Engineer: The target is the ChsH2 C-terminal OB-fold domain-containing protein from Actinomycetes, possibly just one domain of it: MVGKVARDAATAEFFDGTARGELLLRRCHDGHLSSPYATACETCAAADLTATPAKGGGTVVSHAAAHRRDGTTLPLVIVELDEGPWWWSCVVGAEPHEVTTGARVRLHHERADGGSEAVPVFRLVAA

The starting binder is a nanobody, numbered sequentially along its chain: QVQLQESGGGLVQAGGSLRLSCKASGIPLGESLMTWYRQAPGKERELVALILPFGITDTVDSVKGRFTISRDNVQNTVYLEMNNLKPEDTAVYYCNALEQKSPKQYWGQGTQVTVSS

Co-folded model of the target and the binder:
Amino acid sequence: MVGKVARDAATAEFFDGTARGELLLRRCHDGHLSSPYATACETCAAADLTATPAKGGGTVVSHAAAHRRDGTTLPLVIVELDEGPWWWSCVVGAEPHEVTTGARVRLHHERADGGSEAVPVFRLVAA
Amino acid sequence: QVQLQESGGGLVQAGGSLRLSCKASGIPLGESLMTWYRQAPGKERELVALILPFGITDTVDSVKGRFTISRDNVQNTVYLEMNNLKPEDTAVYYCNALEQKSPKQYWGQGTQVTVSS
């Protein structure tokens, strides 16, 4: 489902994490968690951040659909991770009408083929 | 203020190539869903390609293998490389940004691509 993805110097750590089945958040010394994009703590502005894996649970806070090649649509989401940070992603294995605000999701990883990086995606969790 | 500026359009013969650029100001592209749309005369605007944070991309089947979306976060620019262009690719191409923290969309003014047979 996801396209081929290759790392670069800026994304290498993130993709080391996805190879381990992780989505790496950024943690400051006070323990605040920030999104993977953060270069400074989103709560206190501390610049010295370390990587820490998300637990993988989250809630859909916004969704959209991208029209696909055969008339199908890709359920795009913003997920609020249980740890607080928001993350753009997609929901696999579900139809767009099944993906609603408030839906619970669980982190998974997909790889297009050999030589592609693993990418974080989400699946709906049955209530 | 957020502004998106497309460039790189023009007239090209079938089989040719163009590279579109969408330069952004006022928004960090690495945190946004970036999408290229196109609109041909008399048709509805349609999605062409999108890029999520960390370089996850998707393209519609009609252009898969011919078009590639990419992003340069230092230049704050999204690109659409278009190869093996066909007359049916003729359209105005628009860049769209959707912010994560405020679900507001931003559109560029568009750039014309004309593919002659």

Analyst: All structures and outcomes here come from computation, not from measured affinities.

Engineer: In the binder's CDR1, Leu33 rests against target Leu76 and Trp88. True or false: p.Leu33Tyr makes it a weaker binder.

Analyst: True, it is predicted to be weaker, and no reliable pose emerges. A rigid ring tipped with a hydroxyl may not fit the nonpolar spot that leucine occupies.

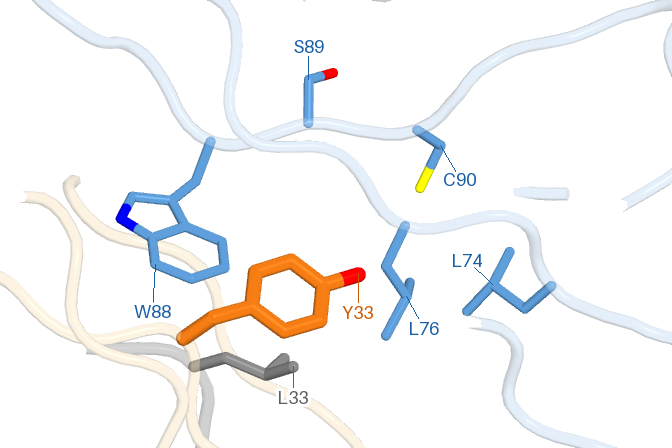
The p.Leu33Tyr site near target Leu76 and Trp88, with the old side chain gray, the new one orange and target residues blue. Each close-up shows one of several predicted models, with close polar atoms joined by dashes; the text follows the consensus of the predictions, so the two can differ.

Engineer: Binder Gly30, also in CDR1, only grazes target Tyr37. Is the p.Gly30Ser variant a weaker or stronger partner?

Analyst: Apparently neither, as modelled. Serine grazes Tyr37 too, and is probably too short to add much. The starting design remains the current lead.

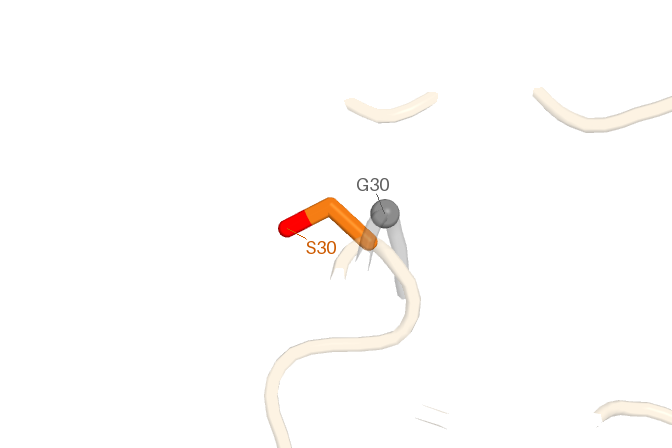
The p.Gly30Ser site, with no target residue near enough to draw.

Engineer: The binder's CDR2 Leu52 contacts target Ser89. Its CDR3 Gln100 lies against target Tyr37, Ile78, Trp86 and Trp88, hydrogen-bonding to Tyr37 and the Trp86 backbone. Could p.Leu52Ala + p.Gln100Phe weaken the interaction?

Analyst: Yes, it is expected to, and the binder's placement becomes uncertain. Alanine offers less packing surface, and phenylalanine's side chain cannot make glutamine's hydrogen bonds. Either could be responsible.

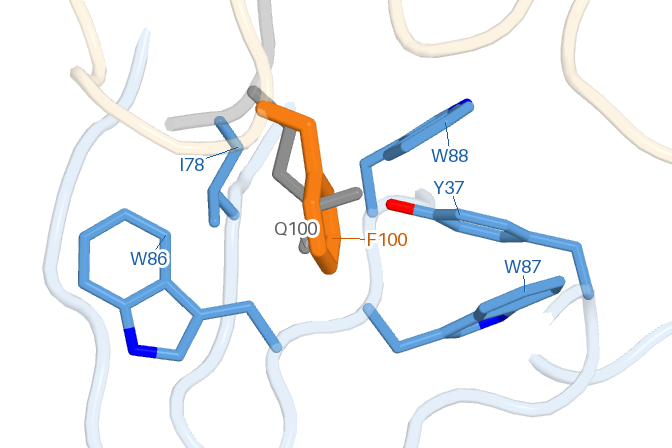
The p.Gln100Phe site with target Tyr37, Ile78, Trp86 and Trp88.

Engineer: Ser32 in the binder's CDR1 just brushes target Trp88. After p.Ser32Leu, does it bind more or less avidly?

Analyst: Less avidly, the prediction suggests, with no dependable pose. So faint a contact explains little, though leucine might crowd the loop.

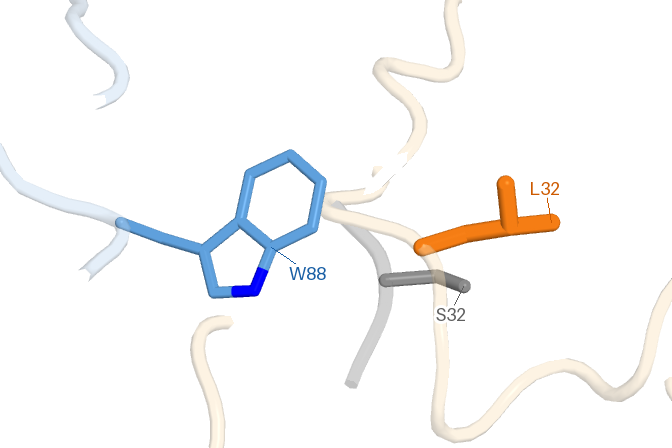
The p.Ser32Leu site beside target Trp88.

Engineer: Binder Leu33 touches target Leu76 and Trp88, while CDR2 Gly55 scarcely reaches target Val5. With p.Leu33Phe + p.Gly55Ala, would binding suffer?

Analyst: Yes, predicted binding suffers, and the pose is unresolved. As with tyrosine, a ring may fit poorly at 33, but alanine could also restrict a turn that needs glycine's flexibility.

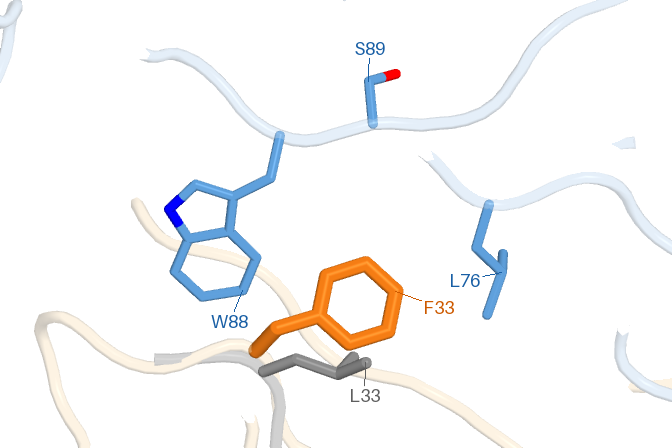
The p.Leu33Phe site with target Leu76, Trp88 and Ser89.

Engineer: In the binder's CDR2, Leu52 meets target Ser89, and Phe54 nestles among target Thr11, Phe14, Pro36, Tyr37 and Trp87. True or false: p.Leu52Ala + p.Phe54Ile weakens binding.

Analyst: True, as computed, and the complex has no convincing arrangement. Both side chains shrink, and isoleucine probably cannot fill an aromatic pocket as a flat ring does. Their separate effects are unknown.

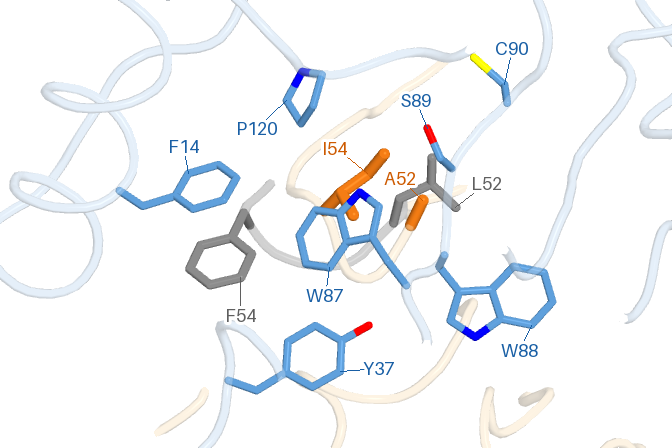
The p.Leu52Ala + p.Phe54Ile variant laid onto the earlier pose, near target Phe14, Tyr37, Trp87 and Ser89.

Engineer: The binder's CDR2 Pro53 leans on target Trp88, and its CDR3 Glu99 skims target Ile78 and Trp88. Is p.Pro53Phe + p.Glu99Arg a weaker or stronger partner?

Analyst: Stronger, it appears from the prediction, so this becomes the current lead. Phe53 lies against target Thr11 and Tyr37, while Arg99 only skims Trp88. Elsewhere, binder Asn73 gains a hydrogen bond to target Asp8, and binder Lys101 settles against target Trp86. The new ring plausibly helps by covering more surface, but neither mutation is isolated.

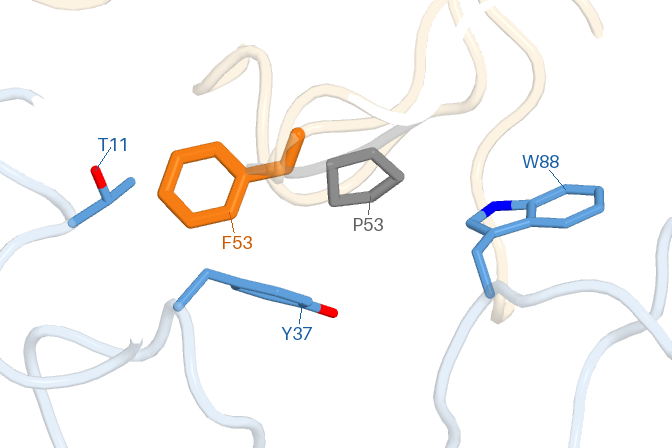
The p.Pro53Phe site with target Thr11, Tyr37 and Trp88.

Engineer: Binder Leu33 still contacts target Leu76 and Trp88. Binder Phe54 now sits among target Thr11, Phe14, Phe15, Pro36 and Trp87, and CDR3 Lys101 touches Trp86 and forms a salt bridge with target Glu42. Could p.Leu33Ser + p.Phe54Leu + p.Lys101Glu weaken the interaction?

Analyst: Yes, the predicted loss is large, with no credible pose. Serine and leucine reduce the hydrophobic surface, and glutamate would put a negative charge near Glu42. Any of these could contribute.

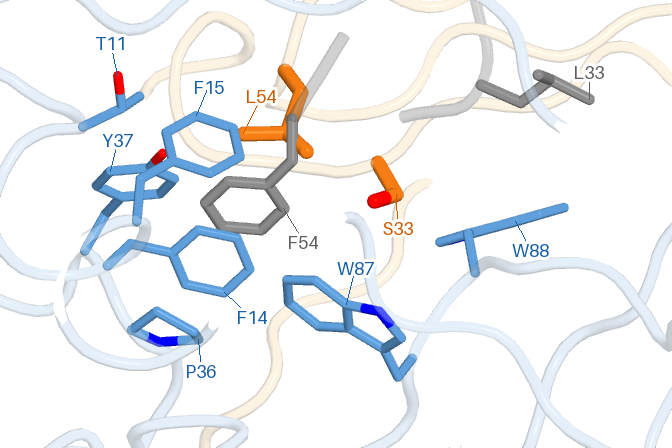
The p.Leu33Ser and p.Phe54Leu sites with target Phe14, Phe15, Trp87 and Trp88.

Engineer: Binder Gly30 hardly reaches target Tyr37. Binder Gln100 keeps its earlier contacts and now also hydrogen-bonds to the target's Trp88 backbone. After p.Gly30Arg + p.Gln100Phe, is binding more or less avid?

Analyst: Less avid, by prediction, and the docking is uncertain. Lost hydrogen bonds at 100 are a plausible cause, but arginine's effect cannot be separated here.

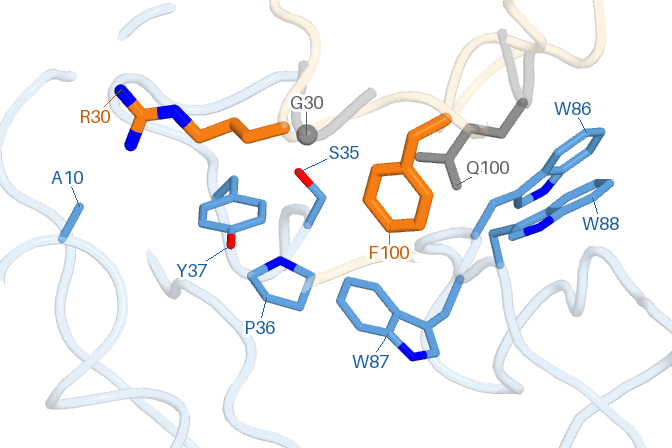
The p.Gly30Arg and p.Gln100Phe sites with target Tyr37, Trp86 and Trp88.

Engineer: Take binder Phe54, in its pocket by target Phe14, Phe15 and Trp87. With p.Phe54Leu alone, would binding suffer?

Analyst: Yes, predicted binding suffers badly, and no pose can be trusted. This mutation is enough for a large loss. Hydrophobicity alone seems insufficient: the pocket probably needs a broad aromatic ring, which also fits the isoleucine variant.

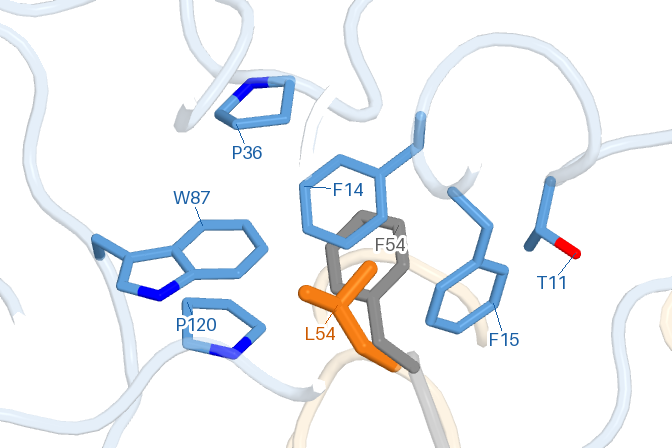
The p.Phe54Leu variant laid onto the earlier pose, with target Phe14, Phe15, Pro36 and Trp87.

Engineer: Binder Phe53 covers target Thr11 and Tyr37, and CDR3 Leu98 rests on target Trp88. True or false: p.Phe53Leu + p.Leu98Arg weakens binding.

Analyst: True, it is modelled as weaker, without a clear pose. Losing the ring beside Tyr37 may hurt, as may placing a charge where a nonpolar side chain meets Trp88.

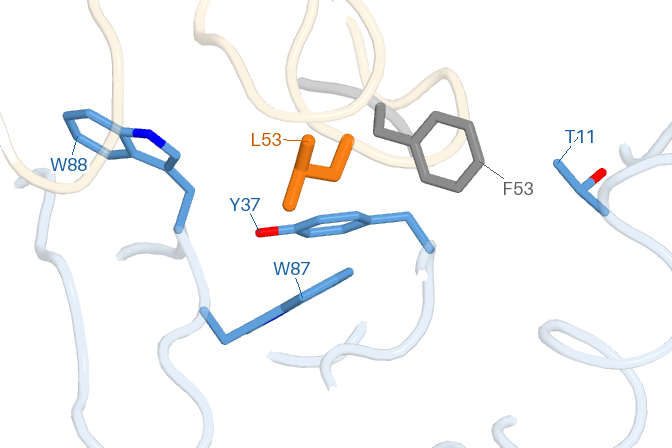
The p.Phe53Leu site with target Thr11, Tyr37, Trp87 and Trp88.

Engineer: Binder Gln100 hydrogen-bonds to target Tyr37 and the backbone of Trp86 and Trp88. Is p.Gln100Phe by itself a weaker or stronger partner?

Analyst: Weaker, the prediction indicates, and placement is again unreliable. That could account for both earlier variants carrying it. Despite the surrounding rings, this spot seems to need a side chain that can hydrogen-bond, or one less bulky.

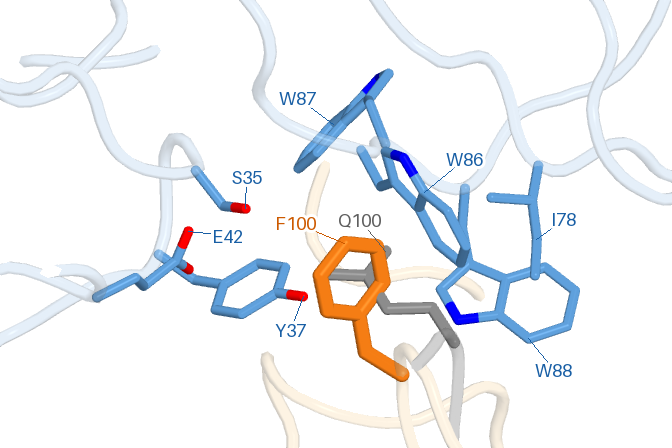
The p.Gln100Phe site with target Tyr37, Ile78, Trp86 and Trp88.

Engineer: Binder Gly30 grazes target Tyr37, Leu98 contacts target Trp88, and Gln100 makes those same hydrogen bonds. Could p.Gly30Arg + p.Leu98Met + p.Gln100Asp weaken the interaction?

Analyst: Unlikely; it is predicted to strengthen it, and all three join the current lead. Arg30 lies along Tyr37, and Met98 keeps the Trp88 contact while adding a hydrogen bond to it through its own backbone. Asp100 still hydrogen-bonds to Tyr37 and touches target Ile78 and Trp88, but loses the bonds to the target backbone. Binder Lys101 also stops packing against target Trp86. Keeping a polar partner for Tyr37 may be what matters at 100, though no single mutation can take the credit.

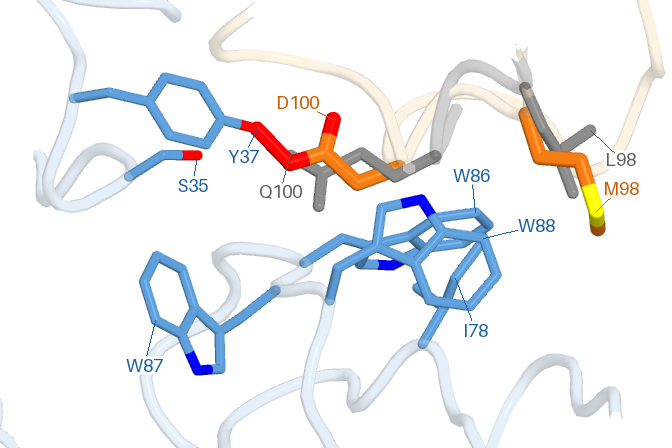
The p.Leu98Met and p.Gln100Asp sites with target Tyr37, Ile78, Trp86 and Trp88.

Engineer: Leu29 in the binder's CDR1 has no lasting contact with the target. After p.Leu29Phe, is binding more or less avid?

Analyst: More avid, as computed, so it is carried into the current lead. Phe29 makes no consistent target contact either, leaving the gain unexplained. It might steady the loop from within.

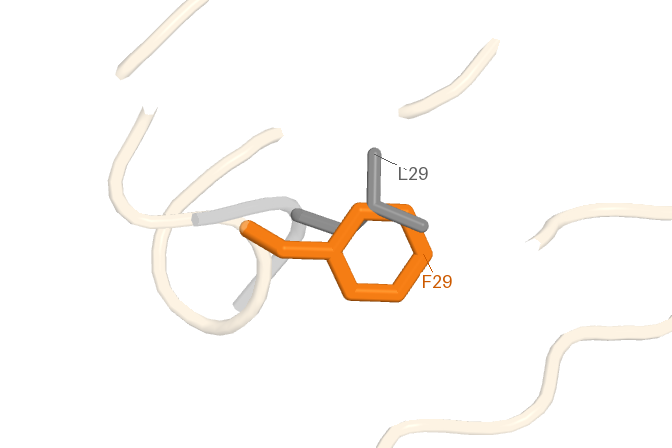
The p.Leu29Phe site, with no target residue close enough to show.

Engineer: In the binder's CDR2, Leu52 now touches target Trp88 and Ser89, and Ile56 touches target Val119. With p.Leu52Phe + p.Ile56Met, would binding suffer?

Analyst: No, it is expected to improve, and the current lead takes both. Phe52 keeps the same partners, while Met56 trades Val119 for target Val2, Cys90 and Val121. Binder Asp100 shifts its packing from target Ile78 to Trp86, and binder Leu33 loses target Leu76. A broader ring against Trp88 and a flexible chain reaching a nonpolar patch could each help.

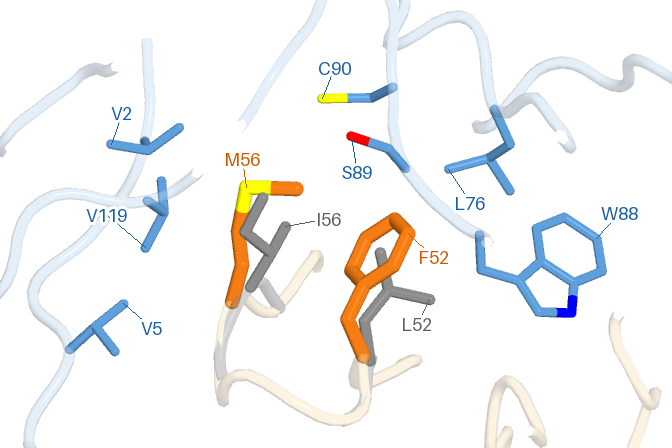
The p.Leu52Phe and p.Ile56Met sites with target Val2, Trp88, Ser89 and Cys90.

Engineer: Binder Leu33 and Phe52 both press on target Trp88, and Phe52 also meets Ser89. True or false: p.Leu33Val + p.Phe52Pro weakens binding.

Analyst: True, predicted binding is much weaker, with no well-defined pose. Both side chains shrink, probably uncovering Trp88, and proline may distort CDR2. Neither mutation is kept.

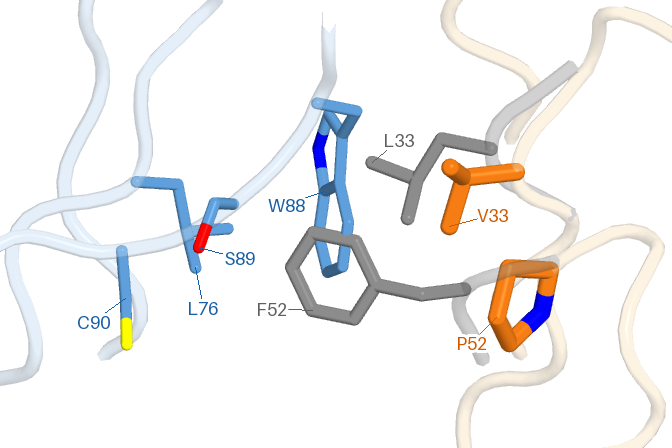
The p.Leu33Val and p.Phe52Pro sites with target Leu76, Trp88 and Ser89.

Engineer: Which design is best overall?

Analyst: The current lead, carrying p.Leu29Phe + p.Gly30Arg + p.Leu52Phe + p.Pro53Phe + p.Ile56Met + p.Leu98Met + p.Glu99Arg + p.Gln100Asp. It is predicted to bind far better than the start, with a confidently modelled interface.

Its sequence is: QVQLQESGGGLVQAGGSLRLSCKASGIPFRESLMTWYRQAPGKERELVALIFFFGMTDTVDSVKGRFTISRDNVQNTVYLEMNNLKPEDTAVYYCNAMRDKSPKQYWGQGTQVTVSS

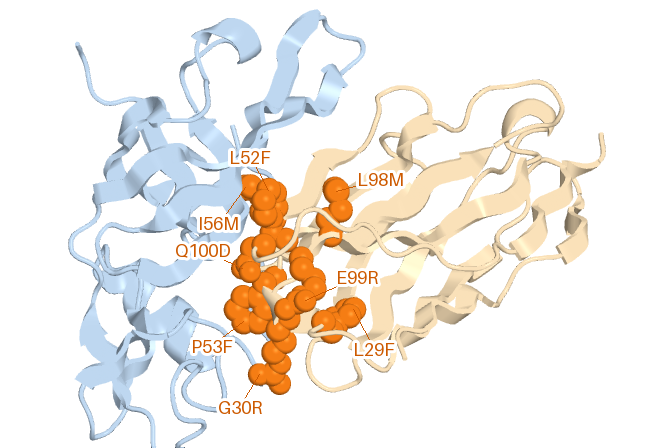
The final complex, with the target pale blue, the binder pale orange and side chains that differ from the start as orange spheres.

Engineer: What does this target want from a binder?

Analyst: The predictions favor close coverage of its aromatic residues. Binder Phe54 fills the pocket at target Phe14, Phe15 and Trp87. Nonpolar binder residues Leu33, Phe52 and Met98 cover target Trp88, and binder Met56 reaches the Val2, Cys90 and Val121 patch. Target Tyr37 takes packing from binder Arg30, Glu31 and Phe53, and hydrogen bonds from binder Asp100 and Lys101. Salt bridges join binder Asp58 to target Arg68, and binder Lys101 to target Glu42.

On single mutations, the predictions favor phenylalanine at binder position 29 and disfavor leucine at 54 or 32, phenylalanine at 100 and tyrosine at 33. Less certainly, since these come only in combinations, they argue against other replacements for Leu33, shrinking 52 or 53, putting a charge at 98, and reversing the charge at 101.